# Mutating an antibody Fv against a DUF4142 domain-containing protein

The target was a DUF4142 domain-containing protein from a Bacteroidota bacterium.

Target sequence: MIRAAKNSLVILFFAGSFFQSCKQNDVYAANVKALDSLSGAVNSLIKEDAKTDTVILAKAISRFNQYKQFVQQNVKDTLTKTEADFLQQFYASGNSLQNFELNRKSVKARINLINSQIDKLKQDAKNNSISEEKLIEFTNTEKKEATNLIDAGHKQQQLFYTDLQEFKTALKAVEELIKARNNGQLPTVIKDTLSL

Starting Fv, numbered sequentially along each chain: VH: EVQLVESGGGLVQPGGSLRLSCAASGFSLSIYRIHWVRQAPGKGLEWVAYIGRFLGNIYYADSVKGRFTISADTSKNTAYLQMNSLRAEDTAVYYCARGLGLGGEARFAMGYWGQGTLVTVSS VL: DIQMTQSPSSLSASVGDRVTITCRASQSIGTILAWYQQKPGKAPKLLIYSDSKLQSGVPSRFSGSRSGTDFTLTISSLQPEDFATYYCQQYNGNNTFTFGQGTKVEIK

Co-folded model of the target and the binder:
């Protein structure tokens, strides 16, 4: 009887059915595992964003807008070269901090969207609601999107520390420029001792 | 018009010194990164050093660290590269270059270049 | 330290050809990349910054892209004035800059 290749026949019959089931499960399991890894990598940006001192950032942006408005409205005289250089740095670094805040919020929204899409795709895979071909296609799409987001997030963090340092240097000089033209006073009455 | 003009290149013996100048016009030198980049004959580009905005942080390539000094004189709108303990492998055309922009990722590209000045280190 | 591997080191092409030059970073995450063109006896000229942003005055046939660790410069239809050497340059938050070794584009 062909059961004389008995372990092979039992293995071939169960291995035939088991082999097809393992092969399909292997593709689905591999893609679910890849999606889990992507979610973990995308979520690492949440930890990096949590390191951002949002209090300092908000105060810097508020100070930038207040002093920018004051200078634009009230400083009409000829600036020294040093004053003009620091004012230009003040505008450039302040605008960069505003852009950082907008981009930081955008990255955070994209993290939530990508995680939602990953969760949906994993559910479809586990429920057998998606073909093997479509699962591979959509997993690759999410991988591309997640990789781009992770890179953008890391670039934003690298830029933030440069922007903040440049802003702090310029802010001190712009405050002296304002005081020299405003009876020793800054535009707001709030005596903010926060060292930016 | 943004312009950078290098000068001070020439022939020098090994162990000697030379000071390169980068005269800037059309912009305030102090508000941009200023780089030195060199190119040995028949070779590729090698970044040498930069001085940060407002005479800020200074960084050097490992190959020149301790021997070269970058500086600037804002009153003359000019950057300098003081090269000491020169070696044959320092033979190159030396370019100065300015960062492309004041913010964002543009700060990390070299948008404007001088014509270069040749330094030859030979016995 | 970030290593940049540029390929090919040289290529021969005809006017009208699509040309692709690749730089591979040893670490791609957080890398900010620029592309330069250099003609013999001339200073380099910036073409592309921030991976894919076209510098002012540069023809639209030049484009930059990124896929994983690979950064690509593409010339969609090569022109006679495009025969030059091309360099990539990286920055990745370490306060130093690295150029690729260059790709010479020659007339066939």
């Amino acid at each position: 009887m062909i059961r004389a290749a008995k372990n092979s026949l039992v293995i071939l019959f169960f291995a035939g059915s088991f082999f097809q089931s393992c092969k399909q499960n292997d593709v689905y399991a591999a893609n679910v595992k890849a999606l889990d890894s992507l979610s973990g990598a995308v979520n690492s940006l949440i930890k990096e964003d949590a390191k951002t001192d949002t209090v300092i950032l908000a105060k810097a942006i508020s100070r930038f807008n207040q002093y920018k408005q004051f200078v634009q409205q009230n400083v009409k005289d000829t600036l020294t070269k040093t004053e003009a250089d620091f004012l230009q740095q003040f505008y450039a670094s302040g605008n960069s901090l505003q852009n950082f805040e907008l981009n930081r919020k955008s990255v955070k929204a994209r993290i939530n969207l990508i995680n939602s899409q990953i969760d949906k795709l994993k559910q479809d895979a586990k429920n057998n609601s998606i073909s093997e071909e479509k699962l591979i296609e959509f997993t690759n799409t999410e991988k591309k999107e997640a990789t781009n987001l992770i890179d953008a997030g890391h670039k934003q963090q690298q830029l933030f520390y440069t922007d903040l340092q440049e802003f702090k240097t310029a802010l001190k000089a712009v405050e002296e420029l304002i005081k020299a033209r405003n009876n020793g006073q800054l535009p707001t009455v709030i005596k903010d001792t926060l060292s930016l | 018009e943004v312009q950078l003009v290098e000068s001070g290149g020439g022939l020098v013996q090994p162990g000697g010194s030379l000071r390169l100048s980068c005269a800037a016009s059309g912009f305030s030198l102090s508000i941009y990164r200023i780089h030195w980049v060199r190119q040995a004959p028949g070779k590729g580009l090698e970044w040498v050093a930069y001085i940060g905005r407002f005479l800020g942080n200074i960084y050097y390539a490992d190959s020149v660290k301790g021997r070269f000094t970058i500086s600037a004189d804002t009153s003359k709108n000019t950057a300098y590269l003081q090269m000491n303990s020169l070696r044959a492998e320092d033979t190159a055309v030396y370019y100065c270059a300015r960062g492309l922009g004041l913010g964002g990722e543009a700060r990390f590209a070299m948008g404007y270049w001088g014509q270069g000045t040749l330094v030859t280190v030979s016995s | 330290d970030i290593q940049m591997t540029q390929s090919p080191s040289s290529l021969s092409a005809s006017v009208g050809d699509r040309v692709t030059i690749t730089c591979r970073a040893s670490q791609s995450i957080g890398t900010i990349l620029a592309w330069y063109q250099q003609k013999p006896g001339k200073a380099p000229k910036l073409l592309i910054y921030s991976d894919s942003k076209l510098q002012s005055g540069v023809p639209s046939r030049f484009s930059g892209s990124r896929s994983g660790t690979d950064f690509t410069l593409t010339i969609s239809s090569l022109q006679p004035e495009d025969f030059a050497t091309y360099y990539c340059q990286q920055y990745n938050g370490n306060n130093t800059f690295t150029f690729g070794q260059g790709t010479k584009v020659e007339i066939k």

All structures and mutation effects were inferred from computed predictions, not measured.

## Variant 1

Consider heavy F108->R, in CDR-H3, where the phenylalanine rested against target L159. Relative to the starting design, predicted affinity was lowered, and the mutation was dropped. No reliable pose emerged, but a charged side chain was probably a poor partner for a hydrophobic leucine.

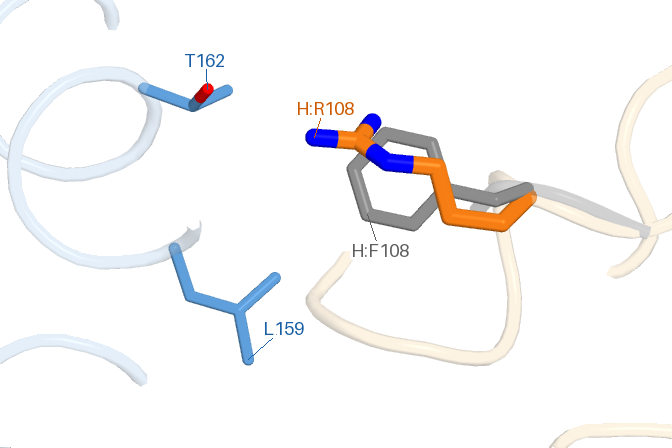
Heavy F108->R is overlaid on the earlier pose near target L159 and T162, with the old side chain gray, the new one orange and target residues blue. These views use one predicted model apiece and draw its polar contacts as dashes; the discussion ignores those that don't recur across predictions.

## Variant 2

Next came heavy E105->D/R107->G. E105 grazed target K155 and L159, while R107 formed salt bridges with target D163 and E166. The pair hurt predicted binding and was discarded. Its pose was uncertain. Removing a positive charge from this acidic patch was a plausible cause, though neither mutation was tested alone.

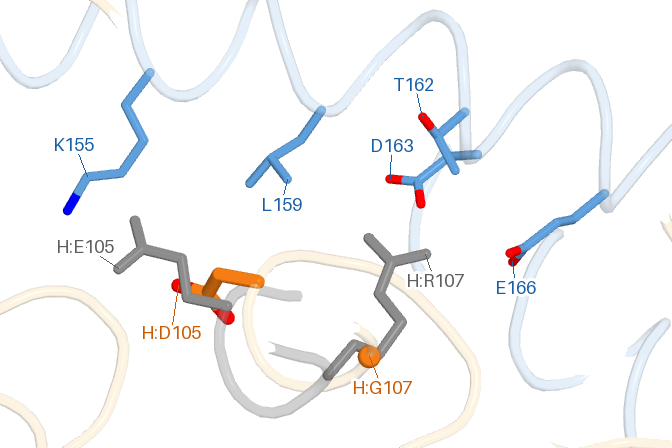
Heavy E105->D/R107->G is shown with target K155, L159, T162, D163 and E166.

## Variant 3

Heavy F54->Q/F108->L replaced two aromatic rings: F54 in CDR-H2 lay against target F86 and Q89, and F108 against target L159. Under this variant, the modelled interaction was disfavoured, so both phenylalanines stayed. The binder could not be placed with confidence; losing either ring may have cost nonpolar contact.

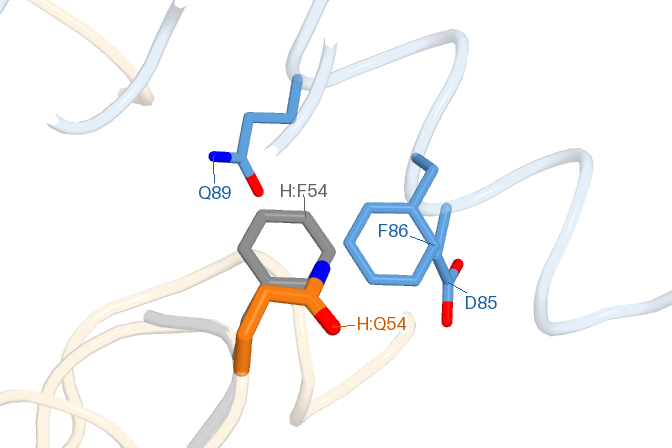
Heavy F54->Q is overlaid on the earlier pose beside target D85, F86 and Q89.

## Variant 4

Heavy S30->R/R33->Y altered CDR-H1, where S30 only brushed target D85 and R33 had no consistent partner. Put simply, the binder was predicted to stick more tightly, and this became the best design so far.

R30 formed a salt bridge with target D85 and leaned on target F86. Y33 lay against target E166 and hydrogen-bonded to it. Both new side chains suited their acidic neighbours, so either or both could have supplied the gain.

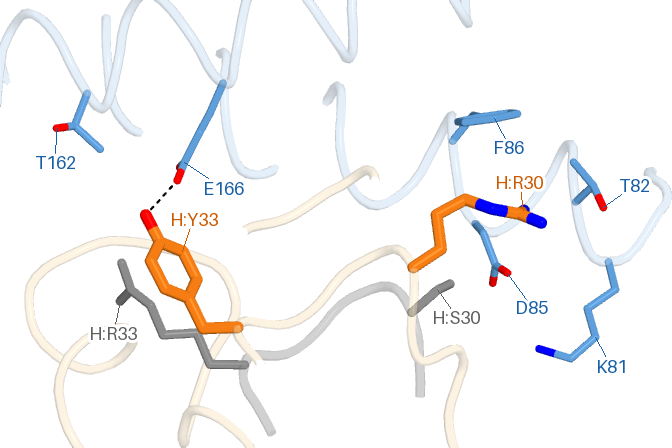
Heavy S30->R/R33->Y is shown with target K81, T82, D85, F86, T162 and E166.

## Variant 5

Consider heavy E105->S/F108->M with light I32->T. Heavy E105 skimmed target K155, heavy F108 met target L159, and light I32 rested on target K155. Relative to the best design so far, predicted affinity fell sharply, and none was kept. With no dependable pose, the cause remained unclear, although smaller or more flexible side chains may have covered this patch less well.

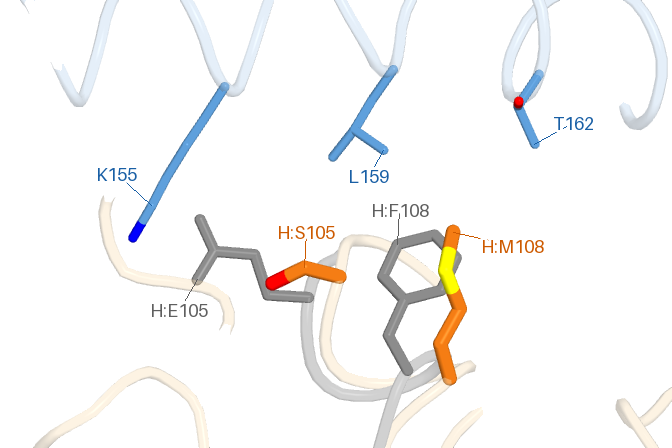
Heavy E105->S/F108->M is overlaid on the earlier pose near target K155, L159 and T162.

## Variant 6

Heavy G52->F placed a ring in CDR-H2, where the glycine had made no lasting target contact. It helped predicted binding greatly and was carried forward.

F52 settled against target E166, as did heavy F54, while heavy R30 and I31 gained contact with target D85 and Q88, respectively. Heavy Y33 lost its hydrogen bond to target E166, and heavy R53 stopped resting on target Q89 and E166. The ring probably filled empty space along the glutamate's nonpolar stem, outweighing those losses.

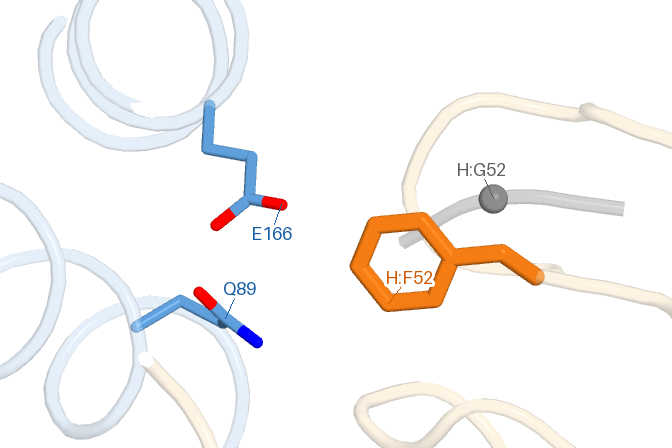
Heavy G52->F is shown with target Q89 and E166.

## Variant 7

Heavy L102->F/G104->P changed CDR-H3, where L102 sat against target A92 and G104 lightly touched target S96 and L159. Under this variant, the computed interaction was strongly disfavoured, and it was set aside. No trustworthy pose was found. The larger ring may have crowded the alanine, or proline may have blocked a loop shape that glycine allowed.

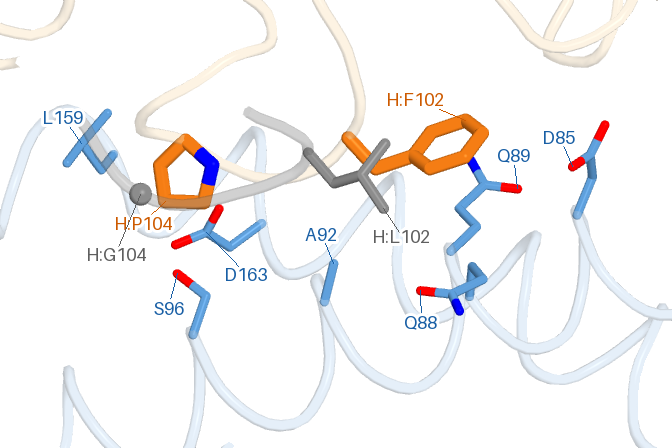
Heavy L102->F/G104->P is shown with target D85, Q88, Q89, A92, S96, L159 and D163.

## Variant 8

Heavy L55->N was combined with light Y91->F/N94->R. Heavy L55 contacted target Q165, E166 and T169, while neither CDR-L3 residue had a regular partner. The binder was expected to hold on more tightly, making this the best design so far.

Heavy N55 retained only target T169, light F91 rested on target Q158, and light R94 remained unengaged. Heavy Y33 regained its hydrogen bond to target E166, and the heavy G104 backbone bonded to target S96, although heavy I31 let go of target Q89. The gain may have reflected a broader resettling and could not be assigned to one mutation.

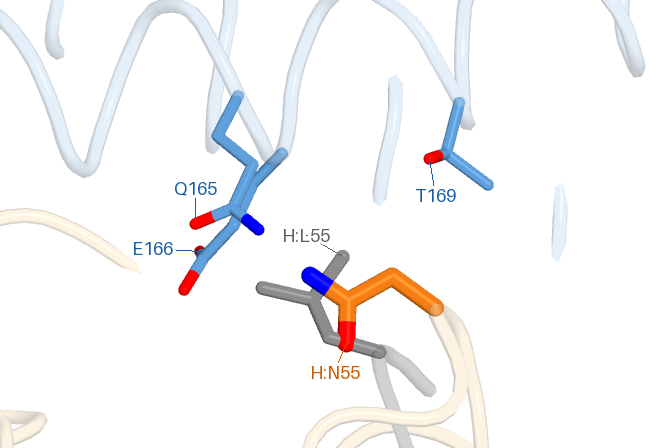
Heavy L55->N is shown with target Q165, E166 and T169.

## Variant 9

Consider heavy F52->Q/F54->L. F52 lay on target E166, and F54 spanned target F86, Q89, T169 and A170. Predicted affinity dropped steeply against the best design so far, so both rings were retained.

Q52 merely grazed target Q89, and L54 no longer reached target T169 or A170. Farther away, light S28 and G30 lost their hydrogen bonds to target H154. The replacements probably left the space between the target's helices underfilled.

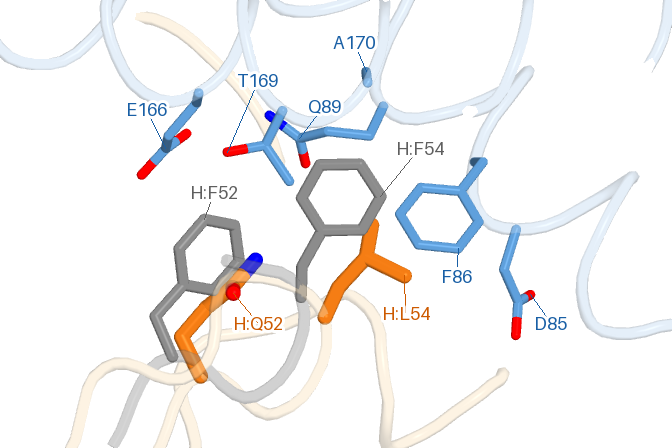
Heavy F52->Q/F54->L is shown with target D85, F86, Q89, E166, T169 and A170.

## Variant 10

Now take light G93->Y, at a glycine whose backbone hydrogen-bonded to target Q158. It left predicted binding about the same and was not adopted. Y93 made only glancing contact with target Q158, while light I29 picked up target E48, perhaps offsetting the lost bond.

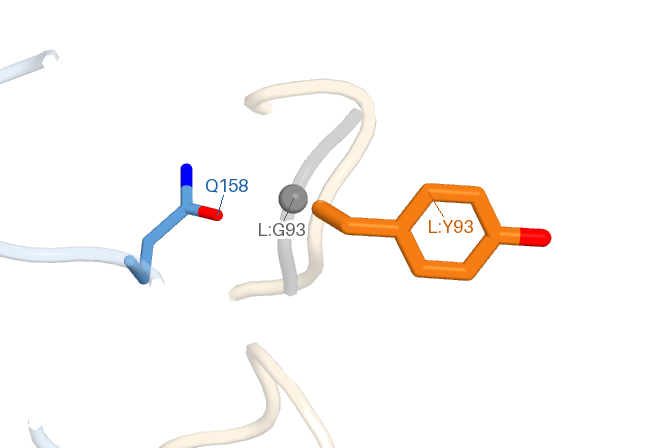
Light G93->Y is shown with target Q158.

## Variant 11

In heavy S28->Y/N55->H/F108->N, the original serine hydrogen-bonded to target D85, the asparagine touched target T169, and the phenylalanine covered target L159 and T162. The modelled interaction was heavily disfavoured, and all three were discarded.

Y28 rested on target D85 without the hydrogen bond, H55 contacted target Q165 and bonded to target T169, and N108 scarcely reached target L159. The light chain's bonds to target H154 also disappeared. Losing the ring at heavy 108 was a likely contributor, given variant 1, but was not isolated here.

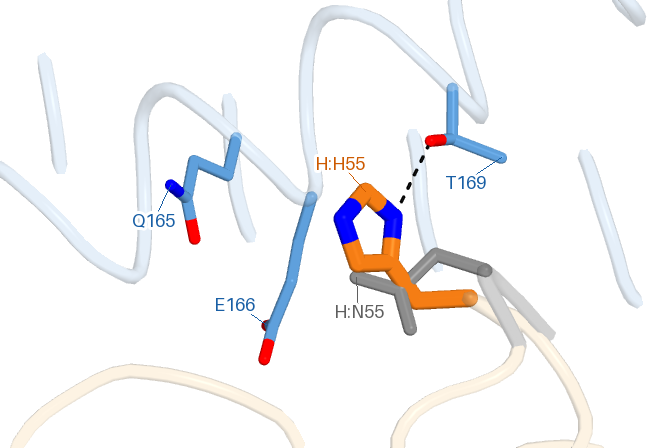
Heavy N55->H is shown with target Q165, E166 and T169.

## Variant 12

Heavy F54->V alone shrank the residue that bridged target F86, Q89, T169 and A170. Put simply, the binder was predicted to stick less tightly, and F54 stayed.

V54 kept target F86 and Q89 but lost T169 and A170, and the light chain again lost its bonds to target H154. Valine was hydrophobic but apparently too short to span both helices.

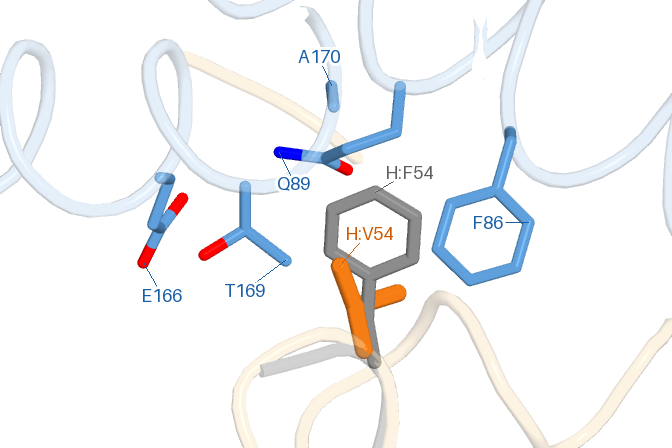
Heavy F54->V is shown with target F86, Q89, E166, T169 and A170.

## Variant 13

Consider heavy S28->A with light D51->P. The serine hydrogen-bonded to target D85, and the CDR-L2 aspartate formed a salt bridge with target K155. Predicted affinity was lower than for the best design so far, and neither was kept.

Heavy A28 only skimmed target K81 and D85, and light P51 hardly met target K155. The bonds to target H154 were lost too. Removing either polar group could have explained the decline.

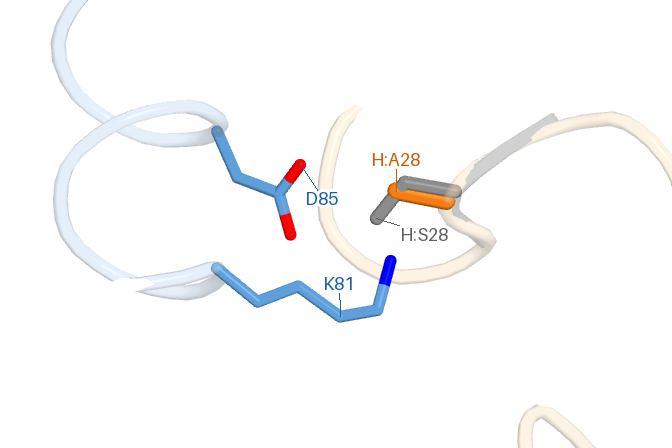
Heavy S28->A is shown with target K81 and D85.

## Variant 14

Heavy F54->V was paired with light G93->A, changing the ring across target F86, Q89, T169 and A170 and the glycine bonded to target Q158. The combination hurt predicted binding and was dropped.

Heavy V54 again missed target T169 and A170, light A93 lost the backbone bond, and the bonds to target H154 vanished. Since the valine had been unfavourable alone, it may have accounted for much of this result.

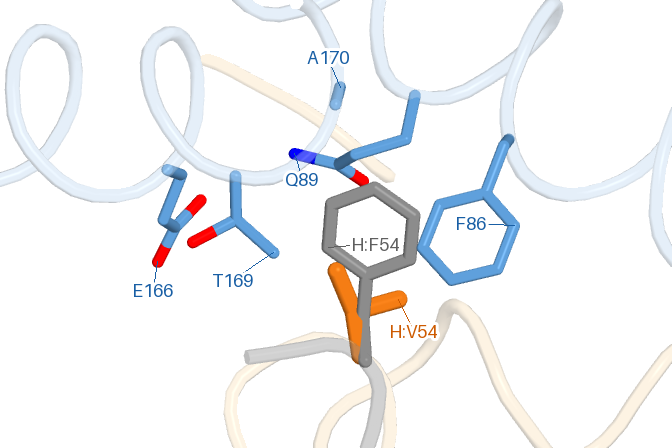
Heavy F54->V is shown with target F86, Q89, E166, T169 and A170.

## The resulting design

The best overall was variant 8, carrying heavy S30->R/R33->Y/G52->F/L55->N and light Y91->F/N94->R. It had a confidently modelled interface and was predicted to bind far better than the starting Fv.

Final sequence: VH: EVQLVESGGGLVQPGGSLRLSCAASGFSLRIYYIHWVRQAPGKGLEWVAYIFRFNGNIYYADSVKGRFTISADTSKNTAYLQMNSLRAEDTAVYYCARGLGLGGEARFAMGYWGQGTLVTVSS VL: DIQMTQSPSSLSASVGDRVTITCRASQSIGTILAWYQQKPGKAPKLLIYSDSKLQSGVPSRFSGSRSGTDFTLTISSLQPEDFATYYCQQFNGRNTFTFGQGTKVEIK

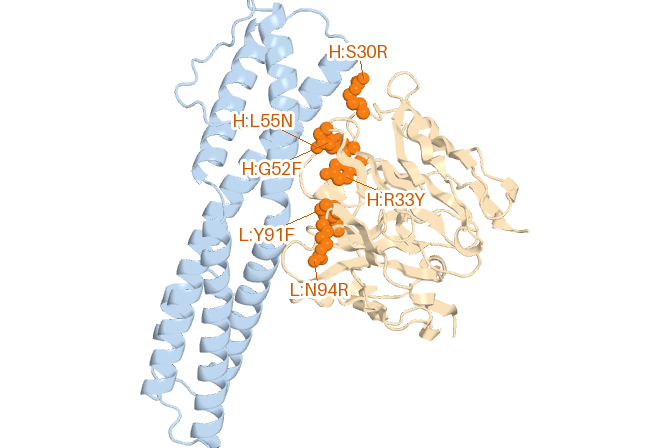
The whole final complex is shown with the target pale blue, the binder pale orange and the mutated side chains as orange spheres.

## What this target wants from a binder

The predictions favour aromatic rings at three heavy positions, each supported by a single mutation: F52 against target E166, F54 reaching from target F86 and Q89 to T169 and A170, and F108 over target L159 and T162.

Around these rings, they favour complementary charges and hydrogen bonds, though this evidence came from combined mutations. Heavy S28 and R30 met target D85, heavy Y33 met target E166, heavy R107 paired with target D163 and E166, and light D51 paired with target K155. Light R66 with target D151, and light S28 and G30 with target H154, also supported the modelled interface but were never mutated.

The predictions argue against shrinking heavy F54, placing a positive charge at heavy 108, stripping away the polar partners, or combining more bulk at heavy 102 with proline at heavy 104. Light 93 tolerated tyrosine, but with no predicted benefit.